Fitting an antibody to a greasy patch with charged edges

A protein surface that mixes aromatic rings, branched hydrocarbons and arginines poses an awkward chemical problem. The oily groups favor burial, while the polar groups among them give up water only at a cost, which a partner has to repay with well-placed hydrogen bonds or charges. Our site, on a bacterial tRNA-specific adenosine deaminase, is such a surface, made of a helix, neighboring strands and short loops.

The target sequence: MRASWDEYFMQIAEIVKTRSTCLRRQVGAVIVKDNRIITTGYNGAPSGLKHCTELGGCERERLGVPSGQRHELCRALHAEQNAIIQAAKLGISTDGGTIYITLQPCVICSKMLINAGIKRIVHKGEYPDELSQKILAEAEIEITVMPD

The starting antibody Fv: VH: EVQLQESGPSLVKPSQTLSLTCSVTGDSVSKGIWSWIRKFPGNKLEYMGYIDNDGNTEYHPSLKSRISITRDTSKNQYYLQLNSVTTEDTATYYCASFVPEVWGAGTTVTVSS VL: DIVLTQSPATLSVTPGDSVSLSCRASQSVEILLHWYQQKSHESPRLLIKYSYLRASGIPSRFSGSGSGTDFTLSINSVETEDFGMYFCQQNFGRIFTFGGGTKLEIK

Every structure here is a prediction, and every outcome is inferred from those structures, with no measurement behind it. HC and LC mark the antibody's heavy and light chains, each numbered sequentially, and residues without a chain label belong to the target.

At the start, the HC surrounds Trp5 and reaches Tyr8. The LC covers Ile12, Ile15 and Ile37, with polar contacts to Tyr8, Thr18 and Thr40.

Round 1 combines HC N53D and V99F with LC V29I and R94F, and predicted affinity stays about level. In CDR-H2, HC Asp53 hydrogen-bonds to Ser4, where the asparagine bonded to the Met1 backbone. LC Phe94 lies against Arg36 without the like charge of the arginine it replaces. However, HC Phe99 only grazes Tyr8, which the valine packed against, and LC position 29 stays out of contact. Gains and losses may cancel.

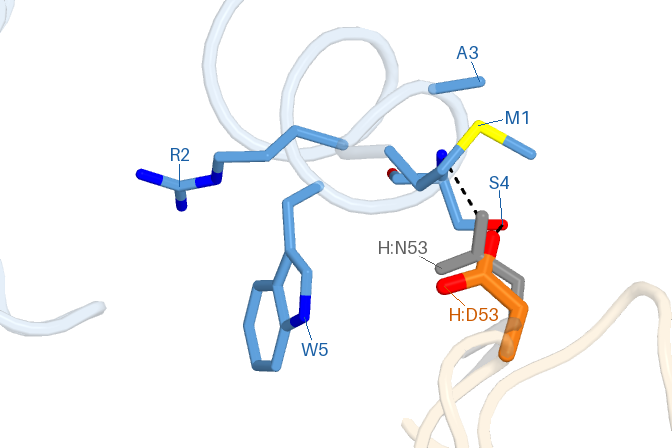
HC N53D beside target residues Met1 to Trp5, with the old side chain in gray, the new one in orange and the target in blue. These views use one predicted model apiece and draw its polar contacts as dashes; the text goes by what most predictions agree on, which may be fewer bonds.

Round 2 makes the swap HC F98M in CDR-H3, and the design ranks about the same. Methionine packs against Trp5 and Tyr8 just as phenylalanine does, suggesting that a flexible hydrophobic chain can stand in for the ring.

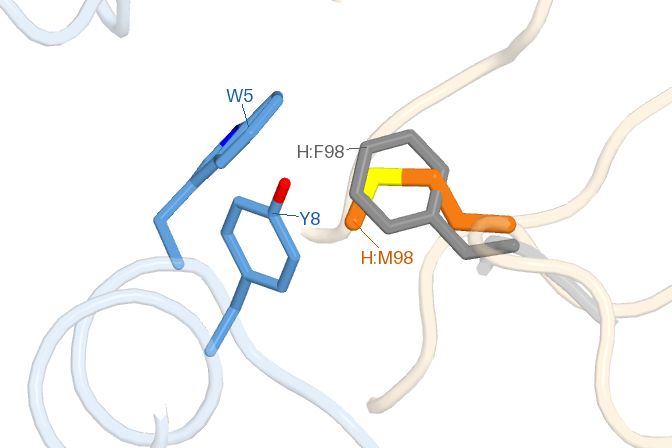
HC F98M with Trp5 and Tyr8.

Round 3 brings HC G32R, N53S, D54G and F98L. Predicted affinity falls sharply, and the model finds no reliable binding arrangement. HC Asn53 and Asp54 held the target's N-terminus, HC Phe98 touched Trp5 and Tyr8, and HC Gly32 had no steady contact. Shrinking the contact residues or crowding CDR-H1 with arginine could each do harm, but the causes can't be separated.

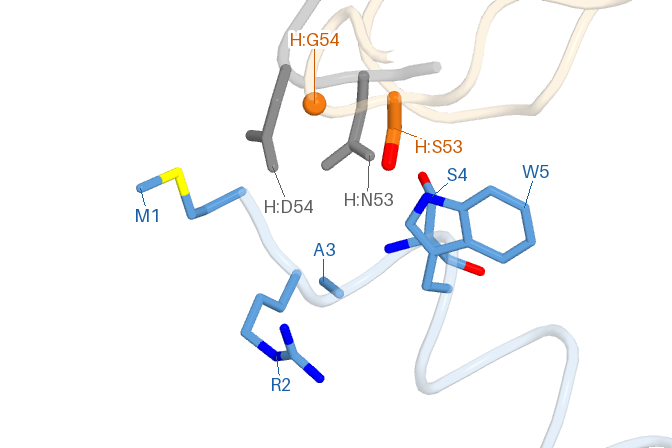
HC N53S and D54G near Met1 to Trp5, overlaid on the earlier design's pose.

Round 4 tries HC N53Y and V99M with LC E30L and Y50W, leaving predicted affinity essentially unchanged. HC Tyr53 bonds to the Ser4 backbone and reaches Trp5, while HC Met99 lets go of Tyr8. LC Leu30 trades the glutamate's hydrogen bond to Thr40 for packing on Thr39, and LC Trp50 covers Ile12 and Ile15 as tyrosine did. With other LC contacts to Tyr8, Ile12 and Ile37 lost and one to Ile38 gained, the starting design remains the best design so far.

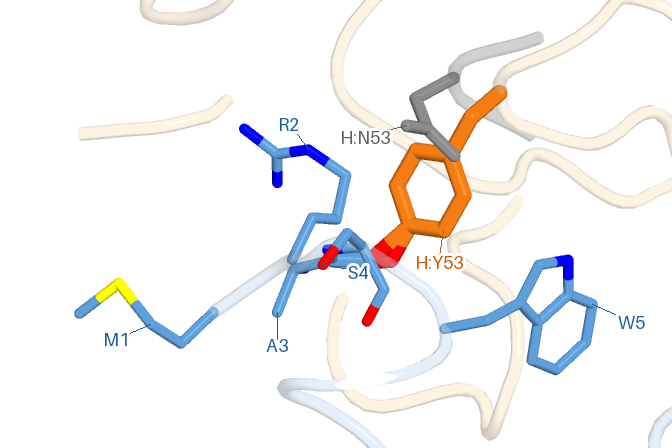
HC N53Y alongside Met1 to Trp5.

Round 5 pairs HC I33F with LC R94E, and predicted affinity increases. In CDR-H1, the phenylalanine covers Ser4 as well as Trp5, where isoleucine reached only Trp5. In CDR-L3, glutamate removes a positive charge from beside Arg36, though it hardly touches that residue in this model. LC Ile31 also picks up Arg19, and LC Asn91 loses its bond to Tyr8. Broader packing and relief of repulsion are both plausible explanations, and both swaps carry forward.

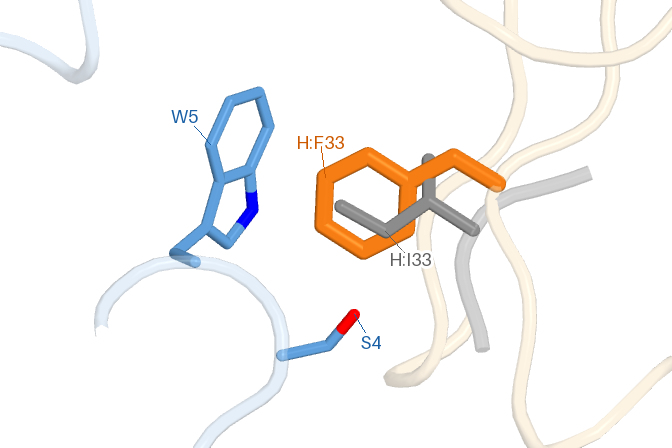
HC I33F with Ser4 and Trp5.

Round 6 introduces LC Y50R and E94K. The design ranks far lower and has no dependable pose. The first swap puts a charge where a CDR-L2 ring covered Ile12 and Ile15, and the second returns positive charge to the neighborhood of Arg36. Either could be responsible.

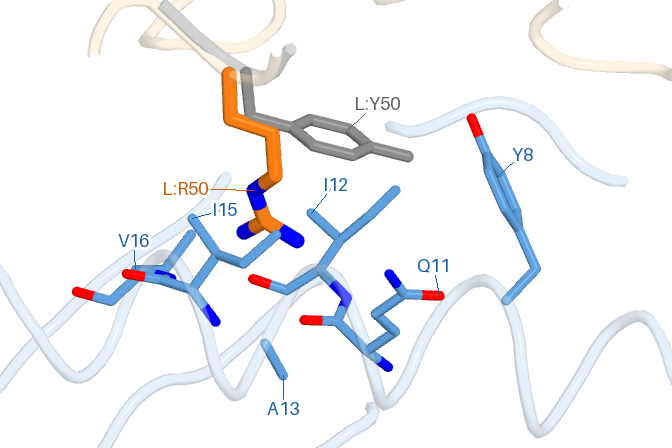
LC Y50R near Tyr8, Ile12, Ile15 and Val16, placed on the earlier design's pose.

With HC E58D in round 7, predicted affinity holds steady. The shorter acid forms a salt bridge with Arg36, whereas the glutamate had no consistent contact. An exposed ion pair may do little more than repay the cost of shedding water, and the swap is not kept.

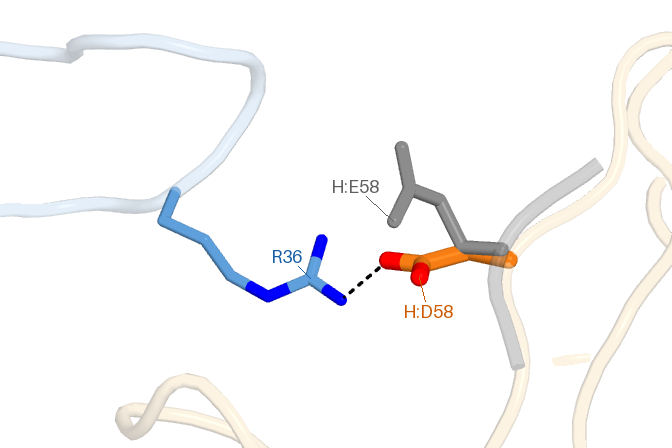
HC E58D and Arg36.

Round 8 tests HC N53V, and predicted affinity decreases steeply. The asparagine rested on Ser4, but valine only brushes Ser4 and Trp5. Across the interface, LC Leu32 loses Ile12 and LC Asn91 regains its bond to Tyr8. These shifts hardly explain so large a drop. Perhaps a side chain that branches next to the backbone and cannot hydrogen-bond suits this loop poorly.

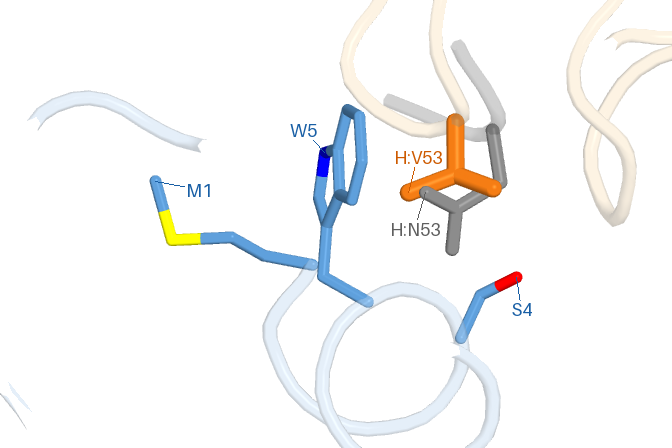
HC N53V with Met1, Ser4 and Trp5.

Round 9 makes the swap LC N91E in CDR-L3, and predicted affinity rises. The asparagine was only marginally in touch with Tyr8, while glutamate both packs against it and hydrogen-bonds to it. Extra reach and a carboxylate well suited to the tyrosine hydroxyl probably account for the gain, which comes despite LC Tyr52 losing a bond to the Ile15 backbone. This becomes the best design so far.

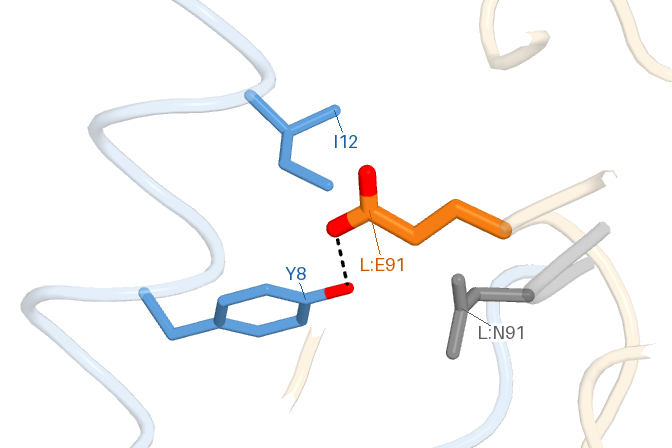
LC N91E with Tyr8 and Ile12.

Round 10 joins HC N53Q to HC F98M, and the variant ranks lower. Glutamine packs on Ser4, which the asparagine now scarcely touches, and methionine keeps the contacts with Trp5 and Tyr8. The contacts offer no explanation. Since F98M was neutral earlier, suspicion falls on the glutamine, but the background has changed too.

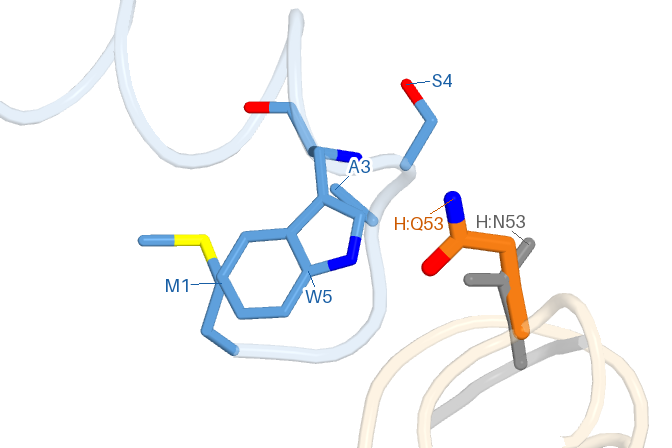
HC N53Q near Met1, Ala3, Ser4 and Trp5.

In round 11, HC D54A and F98I arrive with LC F92W and E94D. Predicted affinity falls a long way, and no trustworthy complex emerges. HC Asp54 had no steady contact by this stage, but HC Phe98 lay against Trp5 and Tyr8, LC Phe92 against Ile37, and LC Glu94 had settled into a salt bridge with Arg36. Branching, added bulk or a shorter reach might each upset those contacts.

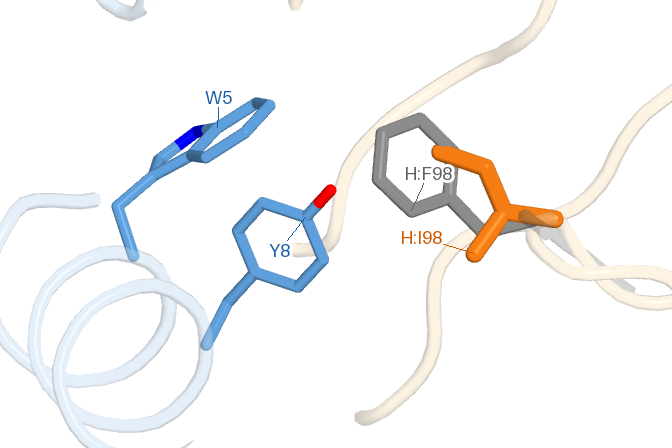
HC F98I with Trp5 and Tyr8, superimposed on the earlier design's pose.

Round 12 applies HC V29I and F33I with LC E91N and E94F, and predicted affinity decreases. HC position 29 stays off the target, and HC Ile33 still touches Ser4 and Trp5. LC Asn91 gives up the bond to Tyr8, while LC Phe94 replaces the Arg36 salt bridge with a backbone hydrogen bond and keeps the packing. New contacts from HC Lys31 to Ser4, and from HC Tyr50 and LC Phe96 to Arg36, do not compensate. The loss fits round 9's lesson about LC Glu91, though other swaps may contribute.

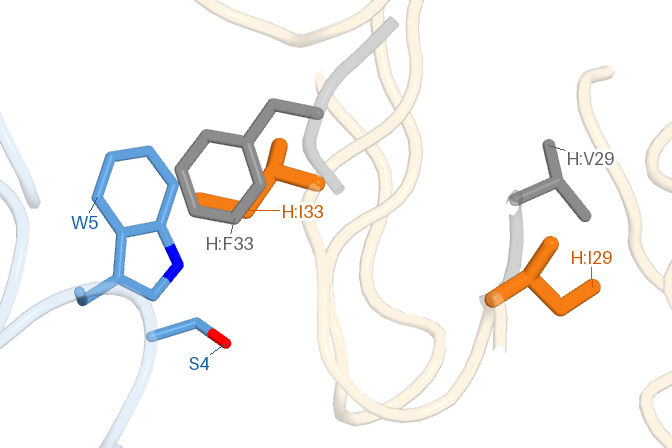
HC F33I and V29I with Ser4 and Trp5.

Round 13 combines HC E58D and P100F with LC Y52F and F92L, and the design ranks higher. HC Asp58 again pairs with Arg36, and HC position 100 has no steady contact before or after. LC Phe52 leaves the tyrosine's contacts with Thr18 and Arg19 to pack on Ile15. LC Leu92 reaches Ile38 as well as Ile37, and next to it the backbones of LC Gly93 and Glu94 gain hydrogen bonds to Ile37 and Arg36. LC Glu30 adds Thr39, while LC Glu91 loses its packing on Tyr8. The smaller leucine may let CDR-L3 settle against the strand, but no single swap can claim the gain. All four carry forward.

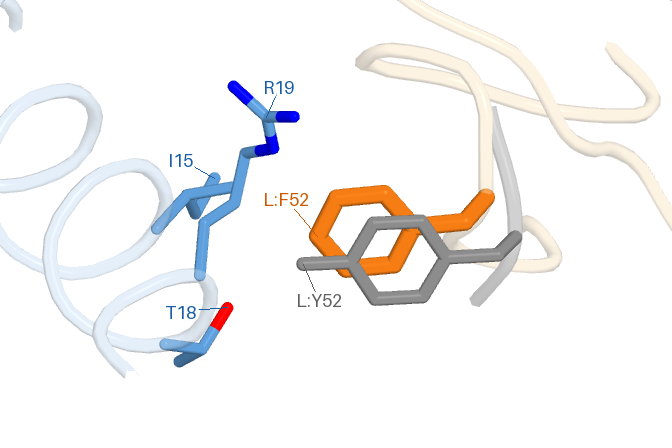
LC Y52F with Ile15, Thr18 and Arg19.

Round 14 tries HC N53D alone, and predicted affinity barely moves. The asparagine's hydrogen bond to the Ala3 backbone gives way to a glancing contact, so that bond seems to contribute little. The asparagine stays.

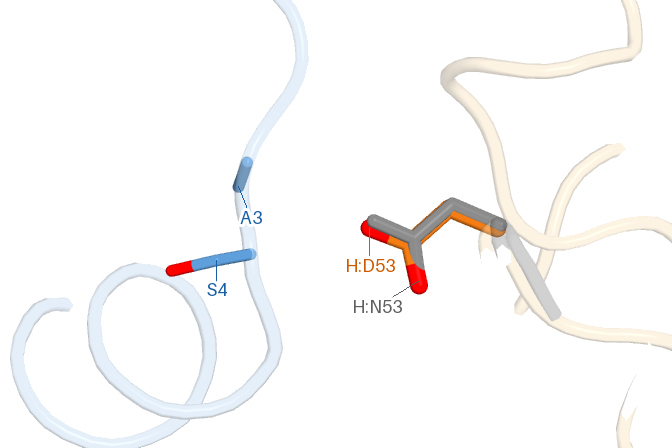
HC N53D with Ala3 and Ser4.

The best design overall comes from round 13. It carries HC I33F, E58D and P100F with LC Y52F, N91E, F92L and R94E, and it ranks far above the start, with a confidently predicted interface.

Its sequence: VH: EVQLQESGPSLVKPSQTLSLTCSVTGDSVSKGFWSWIRKFPGNKLEYMGYIDNDGNTDYHPSLKSRISITRDTSKNQYYLQLNSVTTEDTATYYCASFVFEVWGAGTTVTVSS VL: DIVLTQSPATLSVTPGDSVSLSCRASQSVEILLHWYQQKSHESPRLLIKYSFLRASGIPSRFSGSGSGTDFTLSINSVETEDFGMYFCQQELGEIFTFGGGTKLEIK

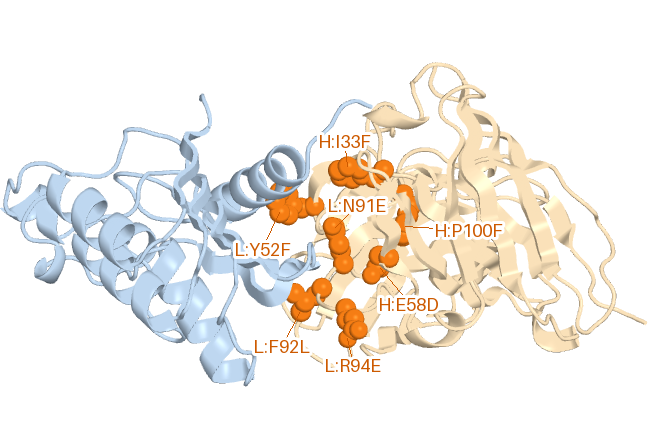
The whole final complex, with the target in pale blue, the antibody in pale orange and the side chains that differ from the start as orange spheres.

For this target, the predictions favor hydrophobic cover with carefully placed acids. Trp5 sits among HC Phe33, Tyr50 and Phe98, with a hydrogen bond from HC Asp52. Tyr8 suits an acceptor with enough reach, and LC Glu91 is the one gain traced to a single swap. Ile12 takes an aromatic ring at LC 50, and Ile15 adds hydrophobic partners at LC 31, 52 and 53. Along the strand, the favored design places LC Leu92 on Ile37 and Ile38, backbone bonds beside it, and LC Glu30 at Thr40. Arg36 is met by acids at LC 94 and HC 58, although a salt bridge alone does not guarantee a predicted gain.

The predictions argue most directly against valine at HC 53, where asparagine or aspartate serves. Positive charge at LC 50 or 94, and leucine or isoleucine at HC 98, also deserve caution, though the evidence against them comes only from combined swaps.